# Substitutions in a minibinder against the major pilin PilA

The target was the Tfp pilus assembly protein PilA, a major pilin from Bacteroidota.

Target sequence: MKRLNILFLIILFMTACQSGDTEQLVTIGNKYSISLPSFLVKASTTLNEDASLQYLHTWKEFYVIVIDESKSEMQKALEDNNLTETYSNDIKGYSDLLLKGFEQSVSISQKSEIKDTLVNNMPARILTINGTAEGINAFYSIAFIQGKERYYQVMAWTLSSKEYEYKDRMNRIMYSFKEL

Starting binder: NKLKEILLLLLGSGGYSSIKAISAVYMVLAFIEENDGESDEEVIEKAKKKLDEADEDTSKKLKKVLKAVIEKYEQ

Predicted complex (target, then binder):
Amino acid sequence: MKRLNILFLIILFMTACQSGDTEQLVTIGNKYSISLPSFLVKASTTLNEDASLQYLHTWKEFYVIVIDESKSEMQKALEDNNLTETYSNDIKGYSDLLLKGFEQSVSISQKSEIKDTLVNNMPARILTINGTAEGINAFYSIAFIQGKERYYQVMAWTLSSKEYEYKDRMNRIMYSFKEL
Amino acid sequence: NKLKEILLLLLGSGGYSSIKAISAVYMVLAFIEENDGESDEEVIEKAKKKLDEADEDTSKKLKKVLKAVIEKYEQ
Repeated sequence: MKRLNILFLIILFMTACQSGDTEQLVTIGNKYSISLPSFLVKASTTLNEDASLQYLHTWKEFYVIVIDESKSEMQKALEDNNLTETYSNDIKGYSDLLLKGFEQSVSISQKSEIKDTLVNNMPARILTINGTAEGINAFYSIAFIQGKERYYQVMAWTLSSKEYEYKDRMNRIMYSFKEL
Repeated sequence: NKLKEILLLLLGSGGYSSIKAISAVYMVLAFIEENDGESDEEVIEKAKKKLDEADEDTSKKLKKVLKAVIEKYEQ
């Protein structure tokens, strides 16, 4: 009986550890799904009014947003601002324009190379940034993803001190994105 | 000028702006630059007229950026 009790304790301990690493599938309308750490909850306050998804954990300092915009909205923005010769209406133009805007608000100390890749067969551009925003040292993981008729910006961020703790989870979030 | 500084601060406060938000900021910047021979107060009065003349088809982001610039200027 004592050996069986030790085995039960080992099994329960392993189950509890696995529960701490669980993910939740979040589906947004008929547009996309994304797998998030189960410890994230839907934000009760607006992080970005254009985001279709906002999840966070405040004391862990882990934040995720998704912004989705149509390719026709991108085209209109380029035409309205005489930018059609500067930015292509593709994943490169979409990401380049958004990164230019990001650089206005974040004092970048380090930026990774941009990885041109596929996320679930969708063209994607993925990078990480270390920087300071409003006096806070932050680490950002960003994926720009091209769907059929829409672009997606998936952004996760945390404190710079938590980069190594969360960077692999953030990478898994990016690659879990799926247009429906 | 002061209106440009306000506009750049509004852009900078979102580290993850949308294409719609960036477009609205550029459109307001172009509006300010088209009126660079006028005082800031004159440009603000024109911005208020532009808001009053806006209809349902006018970009919500453009209206928001115009309102934010007016409010910040008049603080």

All structures and effects came from comparing computed predictions of the interface, and none was measured.

## 1. L11F, I19Q and K64R

With L11F, I19Q and K64R on the binder, predicted affinity fell far below that of the starting design, which remained the reference, or best design so far. The mutant could not be placed reliably. Binder I19 had nestled against target E69, M74, Y94, L97 and L98, a largely hydrophobic pocket probably ill suited to a polar amide. The substitutions facing target Q104 and E49 may also have contributed.

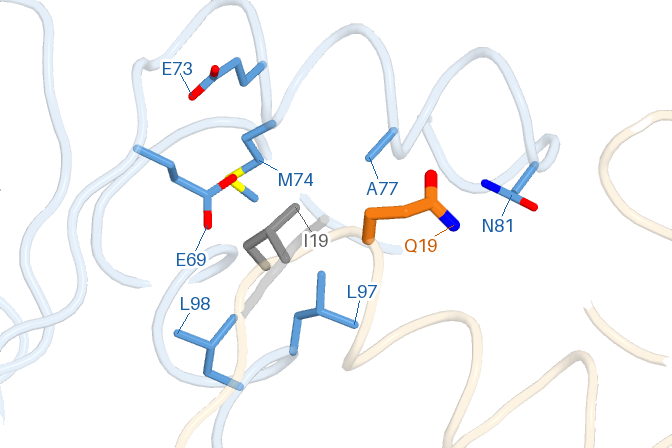
I19Q near target M74, L97 and L98, with the old side chain gray, the new one orange and target residues blue. Throughout, dashed lines are the polar contacts of just the one model drawn; a bond that most other predictions lack is treated as absent in the text.

## 2. L11N and M27L

What L11N and M27L produced was much weaker predicted binding. Binder N11 traded packing on target Q104 for hydrogen bonds to S105 and the G101 backbone, while position 27 lost contact with target D80. Binder I19 and S23 also parted from target L97 and A77, respectively. The new bonds apparently did not repay the lost packing.

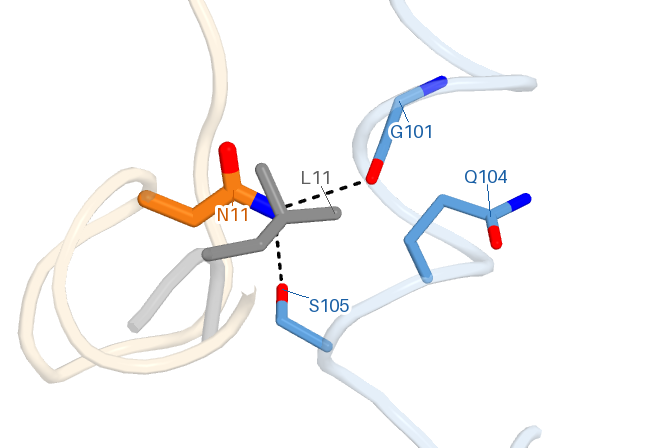
L11N beside target G101, Q104 and S105, with the old binder laid onto the new pose.

## 3. L10V and S17N

In the L10V and S17N mutant, the modelled association was stronger, making this the new reference. Binder S17 had only grazed the target, whereas N17 hydrogen-bonded to target N48 and Q153, engaging the latter through its backbone as well. Position 10 made no lasting contact in either form, so the longer, amide-bearing loop residue was the likelier cause.

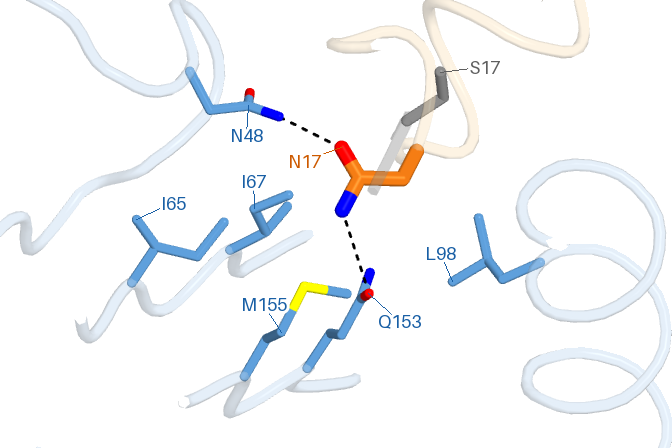
S17N among target N48, I67 and Q153.

## 4. I19V, I22Q and M27K

When I19V, I22Q and M27K were applied, predicted binding went up, and all three were kept. Binder V19 preserved the pocket contacts of isoleucine, and K27 added a salt bridge to its packing on target D80. Binder position 22 gave up packing on target L97, and binder K20 lost its salt bridges to target E69 and E73. The new charge pair may have outweighed these losses, although it was not tested alone.

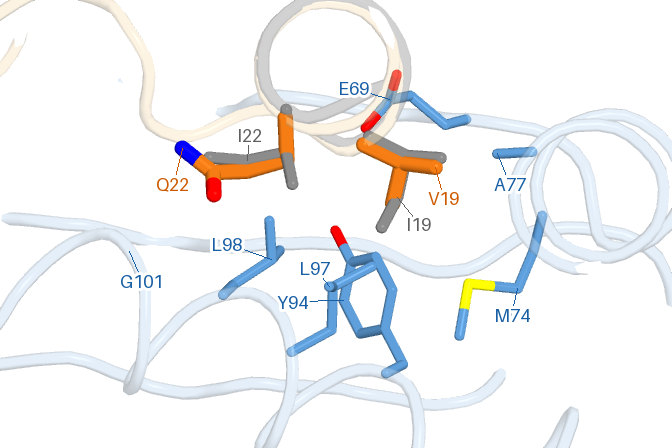
I19V and I22Q near target M74, Y94, L97, L98 and G101.

## 5. L11V, N17D and V19N

The mutant bearing L11V, N17D and V19N had far lower computed affinity than the reference. No dependable binding mode emerged. Binder N19 offered a polar group to the hydrophobic pocket, D17 lacked the side-chain donor available for target N48 and Q153, and V11 had less reach toward target Q104. Any of these could have been costly.

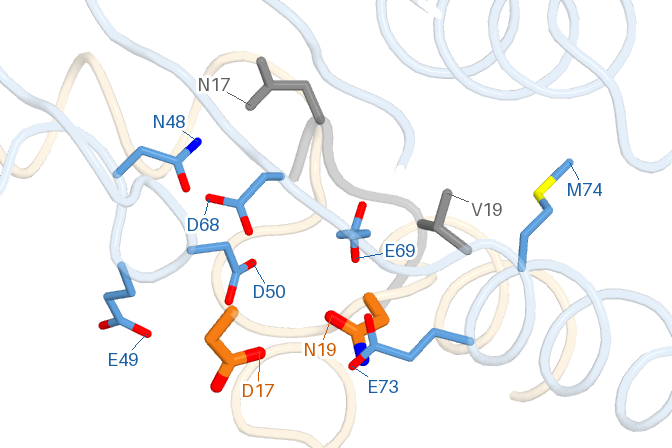
V19N and N17D laid onto the earlier design's pose, near target N48, D50, E69 and M74.

## 6. V19R and K27T

V19R with K27T produced much weaker predicted binding. The binder's position became uncertain. Arginine was presumably too long and too highly charged for the pocket that had held valine, and threonine could not sustain the salt bridge to target D80.

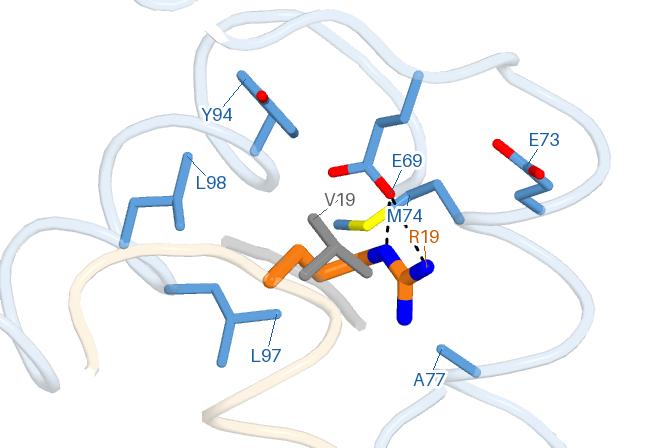
V19R among target E69, M74, Y94, L97 and L98.

## 7. G12I and K61R

In the G12I and K61R mutant, the modelled association was weaker than in the reference. Binder I12 gained packing against target S105, R61 retained the salt bridges to target E49 and D50, and binder K20 recovered its own. The contacts did not explain the decline.

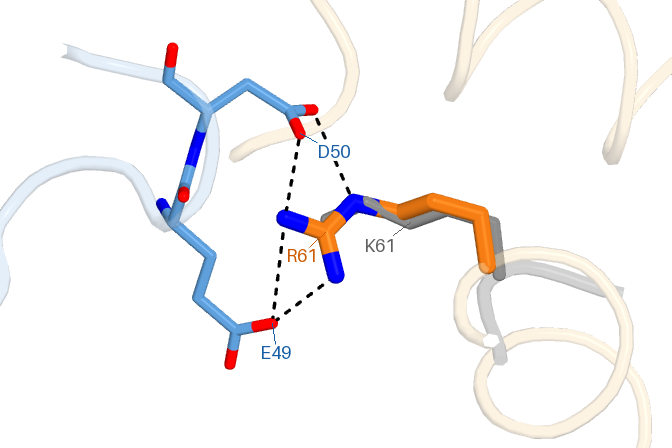
K61R beside target E49 and D50.

## 8. K20S and Y26A

Once K20S and Y26A were introduced, predicted binding dropped steeply. The complex had no well-defined arrangement. Binder Y26 had rested against target N81 and L83, which alanine probably could not reach. Binder K20 had bonded to target E69 only through its backbone, but losing a positive charge near that acidic patch may also have mattered.

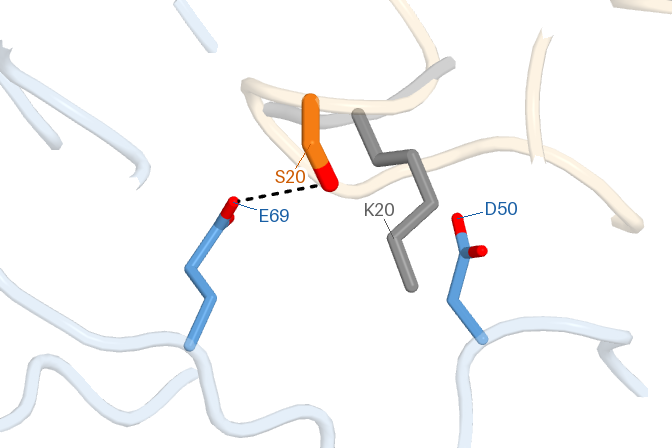
K20S near target D50 and E69.

## 9. A21R and K64R

With A21R and K64R on the binder, computed affinity decreased greatly. Binder R21 scarcely met target D50, while R64 kept the salt bridge to target E49 and added packing. In the binder's loop, Y16 gained contacts, but N17 lost its side-chain hydrogen bonds to target N48 and Q153. That indirect loss was a plausible cause.

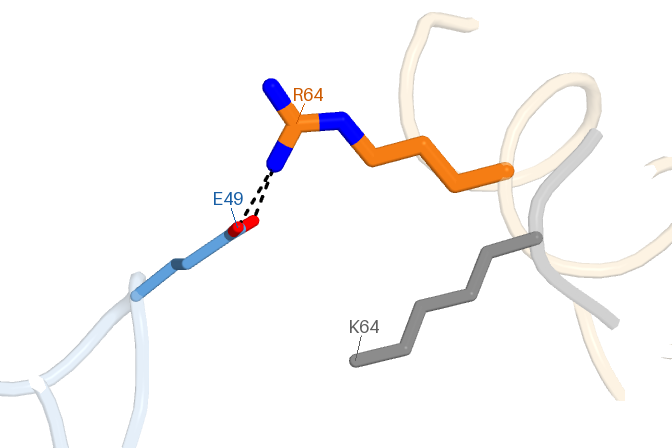
K64R beside target E49.

## 10. G12T and S23V

The result of G12T and S23V was far weaker predicted binding. Binder T12, like glycine, only skimmed the target. Binder V23 still lay against target A77 but had no hydroxyl to bond with N81, and binder S18 and V19 lost packing on target I67 and L97, respectively. The branched side chain may have unsettled the helix's fit.

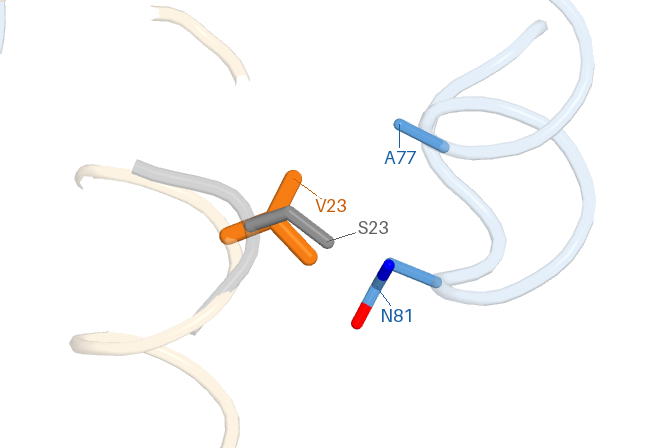
S23V beside target A77 and N81.

## 11. S13K, G14Y and V19G

In the mutant combining S13K, G14Y and V19G, the modelled association was much weaker than in the reference. No trustworthy placement was found. Binder positions 13 and 14 had merely brushed target E134, whereas V19G removed the side chain occupying the pocket. An empty pocket was a likely penalty, though replacing the loop glycine could also have strained the backbone.

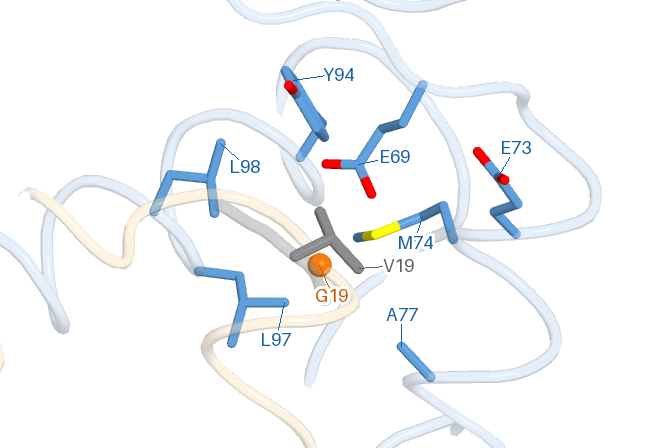
V19G among target M74, Y94, L97 and L98.

## 12. L8Q and K61N

When L8Q and K61N were applied, predicted binding rose, and this mutant became the reference. Binder N61 replaced salt bridges to target E49 and D50 with a hydrogen bond to D50, and binder K64 also lost its bridge to E49. Binder Q8 largely withdrew from target Q104, which now hydrogen-bonded to binder Q22, while binder K20 regained its bridges to target E69 and E73. The benefit may therefore have been indirect.

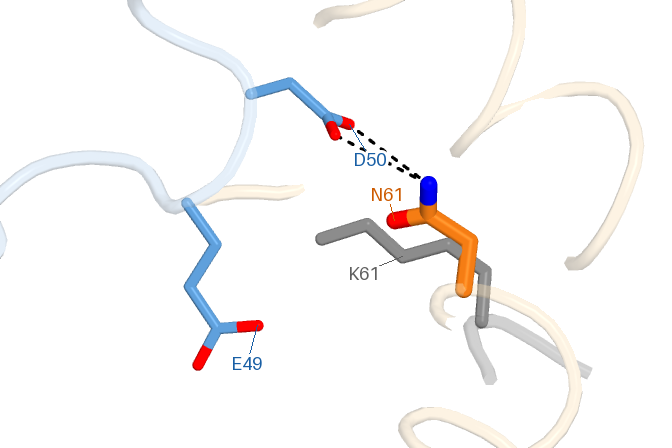
K61N beside target E49 and D50.

## 13. A21T and Q22R

The binder carrying A21T and Q22R had sharply lower computed affinity than the reference. Locally, T21 gained a hydrogen bond to target D50, and R22 kept the bond to target Q104 while packing against G101. However, binder N17 lost its bond to target N48, and binder K64 its packing on target E49. As in mutant 9, disturbance of the loop may have outweighed the additions.

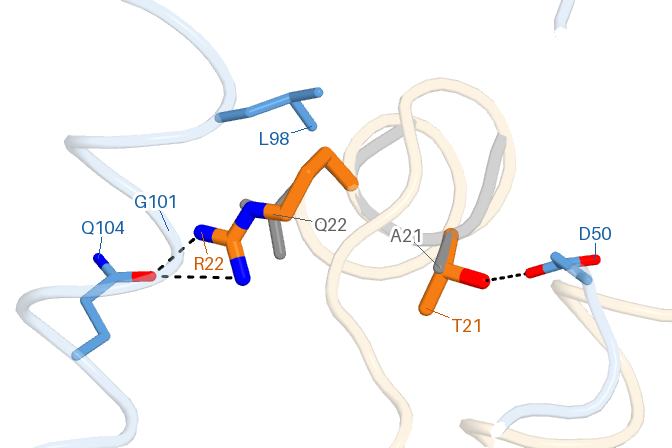
Q22R and A21T near target D50, G101 and Q104.

## 14. V19N, K20Y and K27N

What V19N, K20Y and K27N yielded was far weaker predicted binding. The binder's location could not be established. Together, the substitutions made the pocket residue polar and removed the charges paired with target E69, E73 and D80, so their individual costs were inseparable.

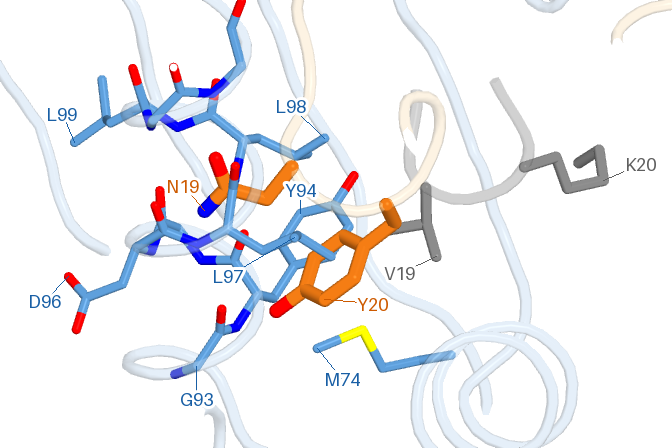
V19N and K20Y laid onto the earlier design's pose, near target M74, Y94, L97 and L98.

## 15. S13N and S23Q

In the S13N and S23Q mutant, the modelled association was much weaker than in the reference. Binder N13 stayed peripheral. Binder Q23 hydrogen-bonded to target D80 instead of N81, while binder K27 lost both its packing and its salt bridge to D80, suggesting competition for that carboxylate. Binder V19 also lost packing on target L98.

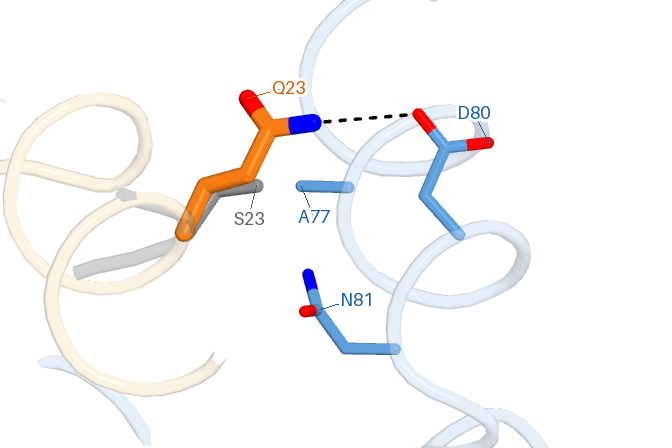
S23Q beside target A77, D80 and N81.

## The final design and the target's preferences

Mutant 12 was the best design, with far stronger predicted binding than the start. It carried L8Q, L10V, S17N, I19V, I22Q, M27K and K61N.

Final binder: NKLKEILQLVLGSGGYNSVKAQSAVYKVLAFIEENDGESDEEVIEKAKKKLDEADEDTSKNLKKVLKAVIEKYEQ

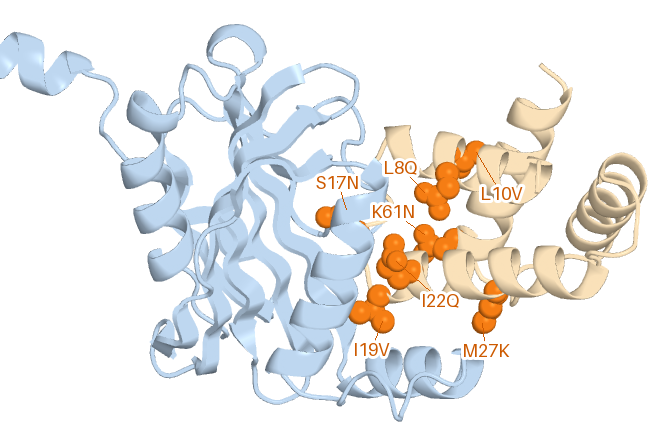
The final complex, with the target pale blue, the binder pale orange and side chains differing from the start as orange spheres.

The predictions favored a branched hydrophobic residue, valine or isoleucine, at binder position 19, against target M74, Y94, L97 and L98. Around it they favored a loop asparagine at 17 for target N48 and Q153, a small hydroxyl side chain at 23 for target N81, and lysines at 20 and 27 for target E69, E73 and D80. Binder L11 and Y26 supplied flanking packing, while neutral polar S18 and N61 met target D50, and binder Q22 met target Q104.

The predictions disfavored mutants with a polar residue or glycine at binder position 19, a larger side chain at 23, or disrupted bonds at N17, and extra peripheral contacts did not reliably help. Because substitutions always came in groups, these preferences remained inferences.